Mutating a nanobody against a helix-turn-helix protein

Our target was a helix-turn-helix domain-containing protein from Bacteroidota: MVPPAEQDFFRNFSRLVEIHFREKHSVAEYAELLNLAPKTLSHKLKKLNLENPNEIIKNRILLEAKRLLVFTELTIKEVAYDLGFDDPAYFNIIFTQKIGITPAGFKKELKTE

Here is the starting nanobody, numbered sequentially along the chain: QVQLQESGGGLVQPGGSLRLSCAASGSLGKVIFMGWYRQTPGNQRELVATIEGPNMPLYADSLKGRFTISRENAENTVYLQMNSLKPEDTAIYYCKYVFLINPTSASSYWGQGTQVTVSS

Co-folded model of the target and the binder:
Amino acid sequence: MVPPAEQDFFRNFSRLVEIHFREKHSVAEYAELLNLAPKTLSHKLKKLNLENPNEIIKNRILLEAKRLLVFTELTIKEVAYDLGFDDPAYFNIIFTQKIGITPAGFKKELKTE
Amino acid sequence: QVQLQESGGGLVQPGGSLRLSCAASGSLGKVIFMGWYRQTPGNQRELVATIEGPNMPLYADSLKGRFTISRENAENTVYLQMNSLKPEDTAIYYCKYVFLINPTSASSYWGQGTQVTVSS
């Protein structure tokens, strides 16, 4: 059973990710917002039997990447820049590693005709 | 050969609900996304919702809060629960599965479509 304080903590962390995911990509940045060491942030989320904070942050960023690829006419490079990546090649790598197909392949298969 | 069959469409009054389902037959590779699209006459198919695994849905912004996509991995079935239906939701709804051909390449199959009509 997960204590109520840890569930409230997860909700607060998730709220901060939702607000800041375009500009804050690292666990350290969110730990700073929460006045915690990054290790402490990771430990609190581990007690909830959830993904580590880096994966939670990455998943939110990539969810928006998927939305932009499908619902807008932005190029892969423009999507990367909108999401705060300085290097579109790095964006391509992390998207592919997490999603299993390239951003271009995802756009091709999920954006119609 | 994989075939996708939609069901659950029909005629419904504004404010009503429908639940669409899509079942796959045949041998599937590794399915990474399942989704629902819709098409009105004279327009291209537009994405309604997709789901990656059991808990990673993606919705068109205009439909957020009214539609829910879900997936039954053991039965290769994807669902679309449509609530608070409006006349503009009238369309042919298609399911689509996306699967990997190899680590960096994907392909997809379309269903045959099911008509949803929302009218008073």

Every structure and every shift in binding was a computational prediction, and none was checked by experiment.

1. We begin with M56L+P103A. M56, in the binder's CDR2, grazed target K66, and P103, in CDR3, grazed target G100. In silico, the variant's affinity improved over the starting design, making it the running best. L56 lightly touched target L63, and A103 formed a main-chain hydrogen bond with target T102. Elsewhere the binder gained contacts with target K66, G100 and K111, but lost packing on I99 and polar links to R67. Alanine has the backbone NH that proline lacks, which may have helped, although neither mutation was tested alone.

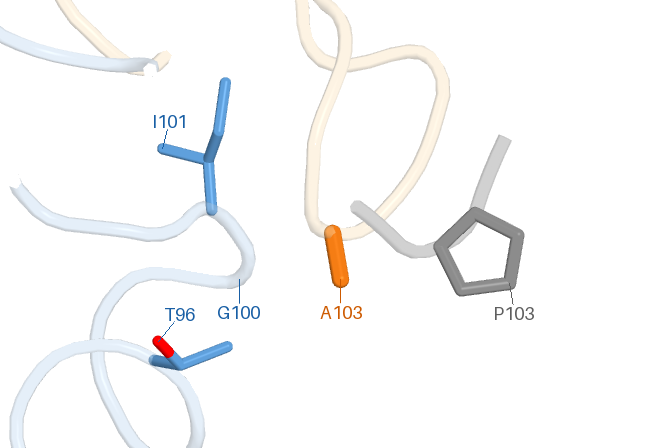
P103A is shown near target T96, G100 and I101, with the old side chain gray, the new one orange and target residues blue. These views use one predicted model apiece and draw its polar contacts as dashes; some don't hold up in repeat predictions, and the text doesn't count them.

2. Next came P57T+T104W. Binder P57 had brushed target R67, and binder T104 had brushed target I101 and T102. Set against the running best, the variant's predicted binding was far inferior. No reliable bound structure emerged, so we can only suspect lost rigidity in CDR2 or too much bulk in CDR3.

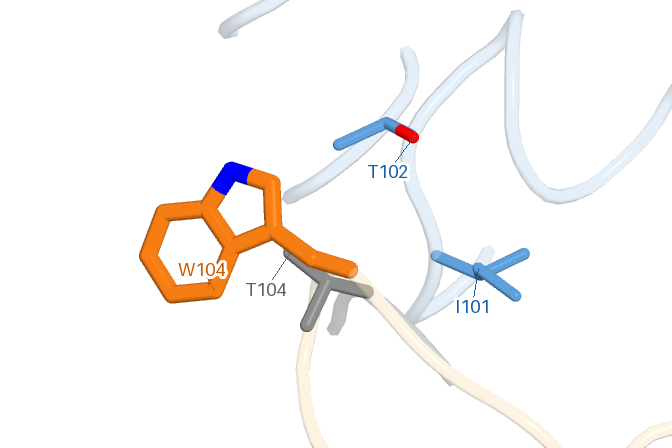
T104W is shown with target I101 and T102.

3. N102S changed a CDR3 asparagine in faint contact with target G100 and I101. For this entry, computed binding deteriorated relative to the running best. The variant could not be placed on the target with confidence, and such faint original contacts did not explain the decline.

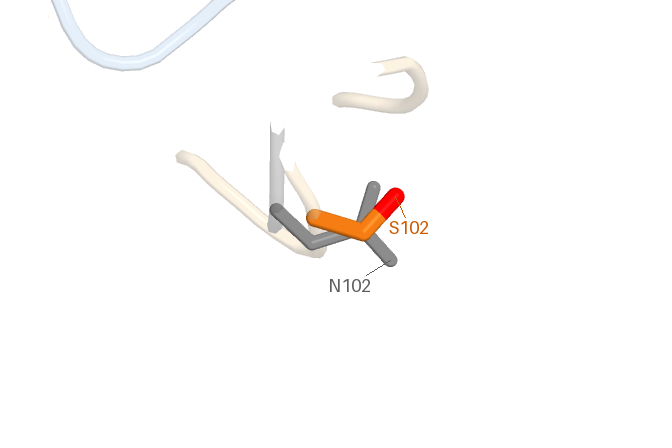
N102S is shown, with no target residue near enough to draw.

4. In L58E+A106K, the binder's leucine had packed against target R67 and its alanine against target E109. The change sharply decreased the binder's predicted affinity, and its bound position was uncertain. On paper, each new charge complemented its neighbor on the target. But charged groups are costly to take out of water, and that cost, with lost nonpolar packing, may have outweighed any attraction.

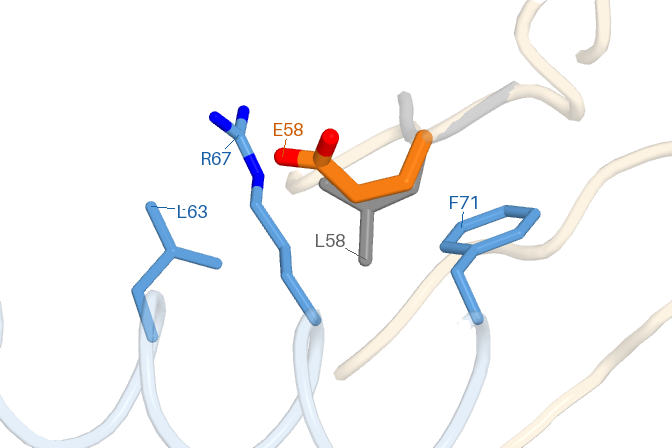
L58E is overlaid on the earlier design's pose, beside target L63, R67 and F71.

5. K30Y+A103L replaced a CDR1 lysine that skimmed target I99 and the alanine whose backbone bonded to target T102. The predicted effect on binding was strongly negative. There was no trustworthy complex to inspect. Leucine retains a backbone NH, so a poor fit of either new side chain seemed a likelier cause than backbone chemistry.

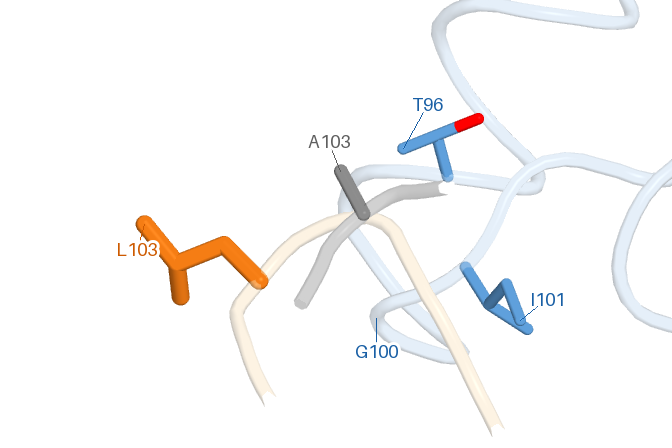
A103L is overlaid on the earlier design's pose, beside target T96, G100 and I101.

6. Now consider L100I+T104D. Binder L100 had rested on target G100 and I101, while binder T104 only just reached target I101 and T102. In silico, affinity was on par with the running best, and the mutations were not kept. I100 packed on the same residues, and D104 still grazed target T102. With gains and losses elsewhere, the result suggested tolerance for a similar hydrophobic side chain and a peripheral charge.

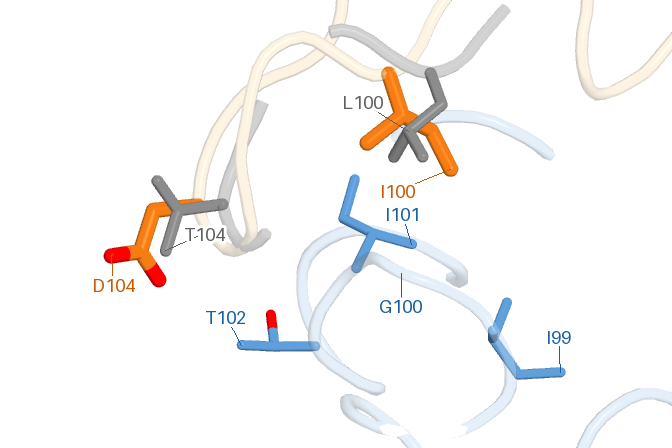
L100I+T104D is shown with target I99, G100, I101 and T102.

7. Y59N+N102T altered two binder residues with marginal contacts, the tyrosine to target F71 and the asparagine to target G100 and I101. Compared with the running best, modelled binding was found to be much inferior. No dependable pose resulted. The old contacts offered little explanation, though the tyrosine may have supported the nanobody's own fold.

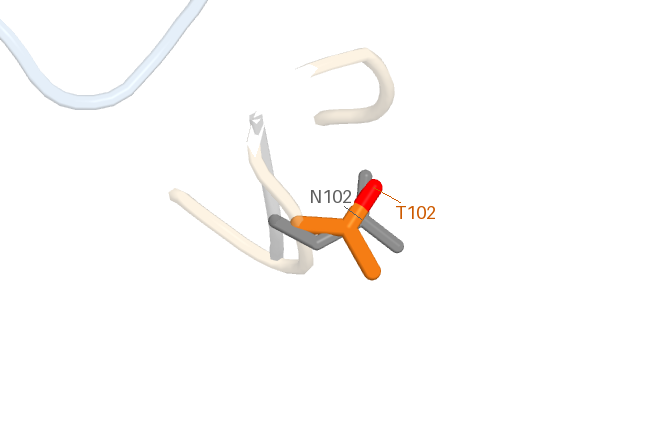
N102T is shown, with no target residue within drawing range.

8. In F33I+I101L, the binder's F33, in CDR1, had packed against target F106 and L110, whereas its I101 had no lasting contact. Here predicted binding improved, and this variant became the running best. I33 kept both hydrophobic partners. The backbones of binder R45 and Y59 regained hydrogen bonds to target T112 and R67, and binder E52 shifted its packing from target K66 to I99. Contacts with target G100 and K111 were lost. The smaller residue at 33 may have let the binder settle better, but its contribution was not isolated.

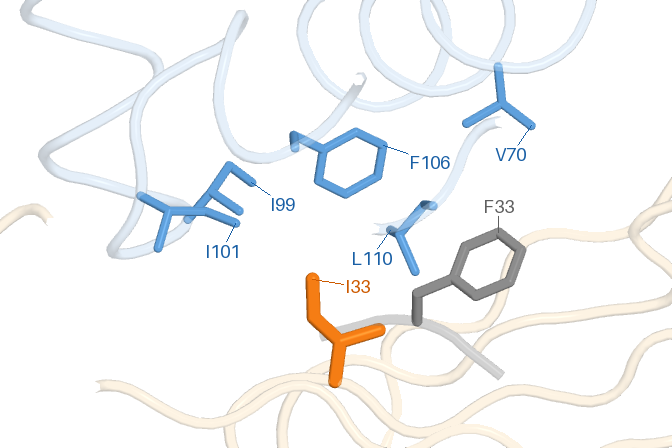
F33I is shown among target V70, I99, I101, F106 and L110.

9. P54Y+N102S changed two binder residues that, by then, had no steady contact with the target. The pair increased the binder's computed affinity and was carried forward. Neither new residue made steady contact either, but neighboring N55 now packed on target K98 and hydrogen-bonded to its backbone, and binder E52 regained packing on target K66. Replacing proline may have let CDR2 adjust. Recall that N102S alone had fared worse. That pointed toward P54Y, although the background had also changed.

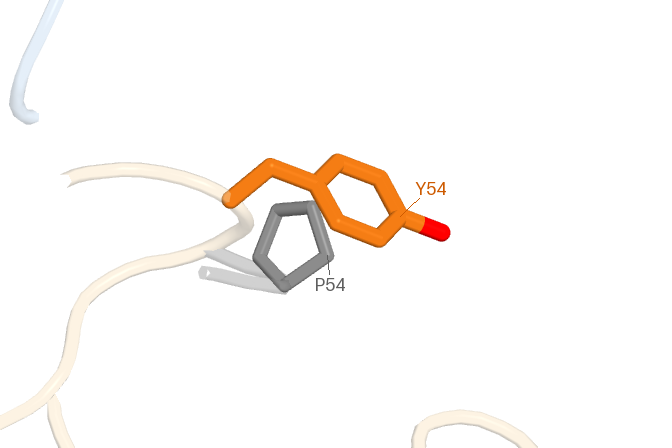
P54Y is shown with the old binder laid onto the new pose and no target residue close enough to draw.

10. Then came L58M+K96R. Binder L58 lay against target L63, K66, R67, V70 and F71, and binder K96 hydrogen-bonded to the backbone of target E109. The modelled effect on binding was negative. M58 exchanged target L63 for F106, while R96 kept the hydrogen bond and added a salt bridge to E109. However, binder Y37 lost its hydrogen bond to target L110 and its packing on L110 and T112. Losing that framework anchor plausibly cost more than the salt bridge supplied.

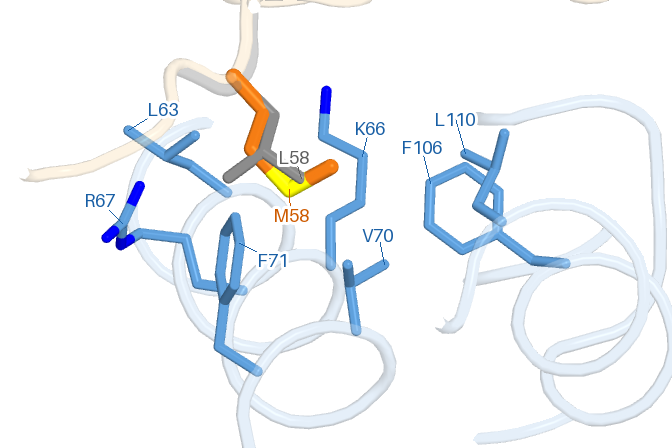
L58M is shown among target L63, K66, R67, V70, F71, F106 and L110.

11. N55L+Y59W involved two CDR2 hydrogen bonds: N55 bonded to the backbone of target K98, on which it also packed, and the Y59 backbone bonded to target R67. In silico, affinity declined steeply relative to the running best. W59 kept its bond, but L55 kept only the packing. Binder L56 and A60 also lost their packing on target N59 and F71. Leucine's side chain cannot hydrogen-bond, a likely part of the loss, though tryptophan may have contributed.

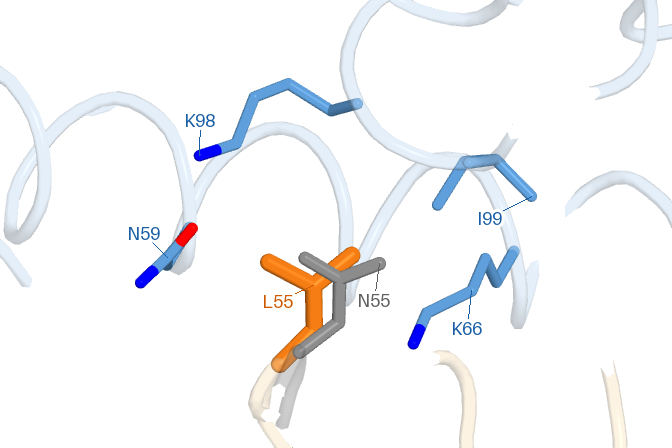
N55L is shown with target N59, K66, K98 and I99.

12. Y59W+S108N changed the tyrosine whose backbone bonded to target R67, along with a CDR3 serine hydrogen-bonded to target E109. Against the running best, predicted binding proved far inferior, and no convincing complex was obtained. Asparagine may have been too long for the serine's place. Still, both variants containing Y59W fared badly, so the tryptophan was also suspect.

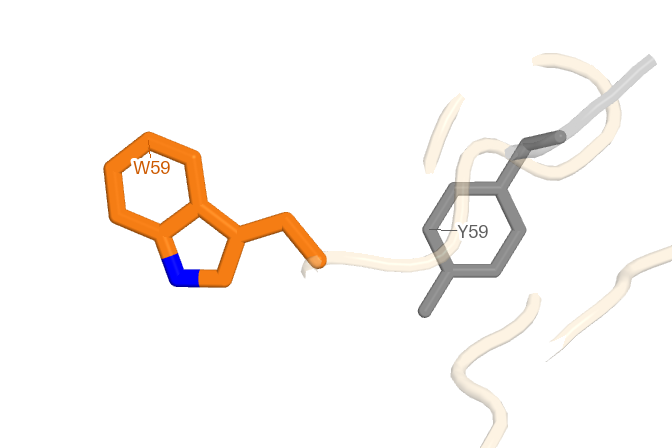
Y59W is overlaid on the earlier design's pose, with no target residue near enough to draw.

13. In T50W+N55F, binder T50 had packed on target L110, and binder N55 had packed on and hydrogen-bonded to target K98. For this entry, computed binding deteriorated greatly. The pose was unresolved, but tryptophan could have crowded the surface around L110, and phenylalanine could not have supplied the asparagine's hydrogen bond.

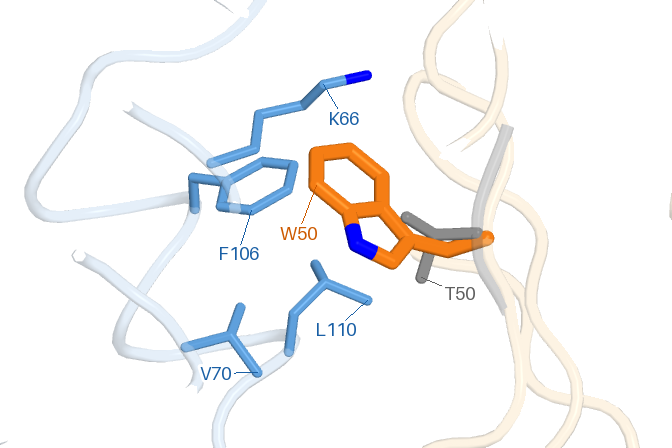
T50W is overlaid on the earlier design's pose, beside target K66, V70, F106 and L110.

14. G53S replaced a CDR2 glycine that made no persistent contact. The change increased the binder's predicted affinity and joined the running best. S53 had no steady target partner either. Instead, binder I33 gained packing on target I101, and binder N55 moved its packing from target K98 to I99, while binder Y37 lost packing on target L110. Serine is less flexible than glycine, so it may have helped indirectly by steadying the loop.

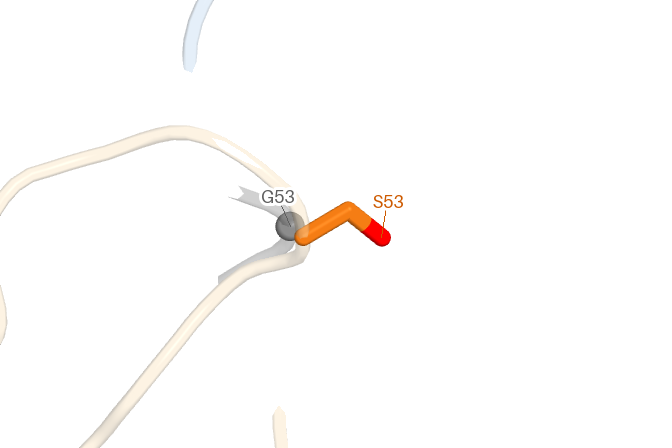
G53S is shown, with no target residue close enough to include.

15. Take E52D+S107V. Binder E52 had formed a salt bridge with target K66 and packed against K66 and I99, while binder S107 grazed target E109. The expected effect on binding was strongly negative. D52 kept the salt bridge but lost the packing, and V107 remained marginal. Binder I32 and I33 lost packing on target G100 and I101, and binder N55 lost its bond to target K98. Glutamate's length probably mattered beyond its charge, although a role for valine could not be excluded.

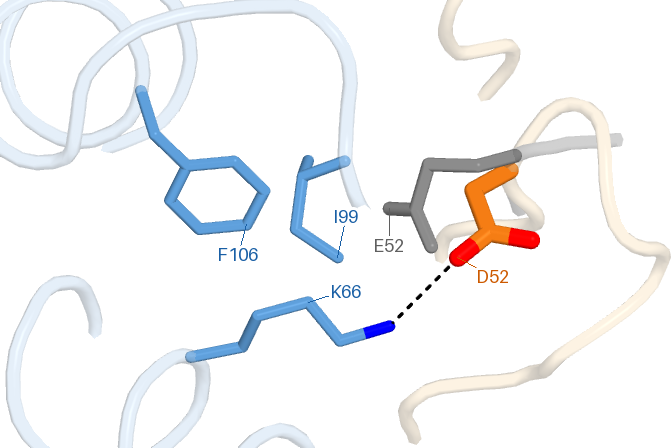
E52D is shown with target K66, I99 and F106.

16. In N55E+K96A, binder N55 had bonded to the backbone of target K98 and packed on I99, and binder K96 had bonded to the backbone of target E109. In silico, affinity fell far below that of the running best, with no credible bound arrangement. Neither charged glutamate nor alanine can donate a side-chain hydrogen bond to a backbone carbonyl, so either mutation could have been responsible.

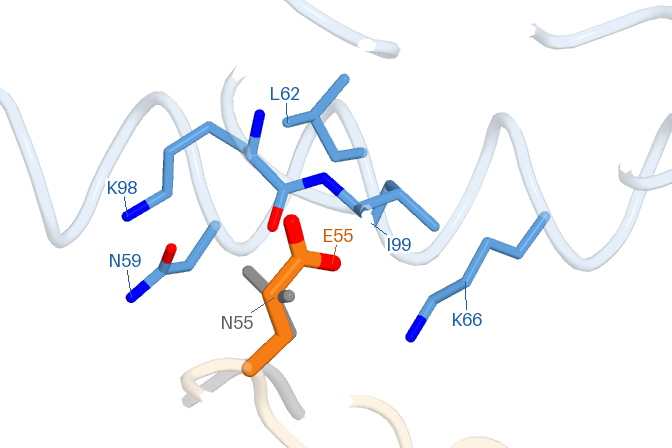
N55E is overlaid on the earlier design's pose, beside target N59, L62, K66, K98 and I99.

The overall best was therefore variant 14, carrying F33I+G53S+P54Y+M56L+I101L+N102S+P103A. It was predicted to bind far better than the start, with moderate confidence in its modelled interface.

Its sequence was: QVQLQESGGGLVQPGGSLRLSCAASGSLGKVIIMGWYRQTPGNQRELVATIESYNLPLYADSLKGRFTISRENAENTVYLQMNSLKPEDTAIYYCKYVFLLSATSASSYWGQGTQVTVSS

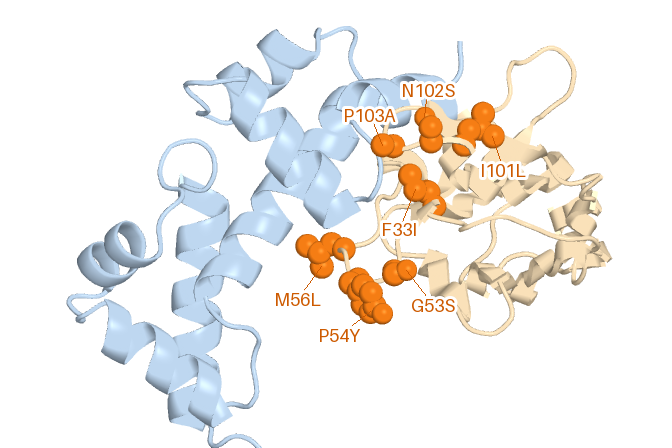
The whole final complex is shown with the target pale blue, the binder pale orange and side chains differing from the start as orange spheres.

So what did this target want? The predictions favored medium-sized side chains over its hydrophobic surface: binder I33 on target I101, F106 and L110, binder T50 on L110, and binder L47, L56 and L58 along the target helix bearing L63, V70 and F71. At binder position 100, leucine and isoleucine both appeared acceptable.

Around that core, they favored polar groups with suitable reach. These were glutamate at binder 52 for target K66, aspartate at 61 for target R67, and serine at 108 for target E109. Binder Y37, N55 and K96 supplied hydrogen bonds to the target's backbone at L110, K98 and E109. The favored design also had serine and tyrosine at binder 53 and 54, which may have shaped CDR2 without steady contacts of their own.

The predictions disfavored variants with a bulky residue at binder 50, a shorter acid at 52, no donor at 55, a charge at 58 or a replacement for Y59, as well as one that gained a salt bridge while dislodging Y37. All of those cautions came from paired mutations, so each remained an inference.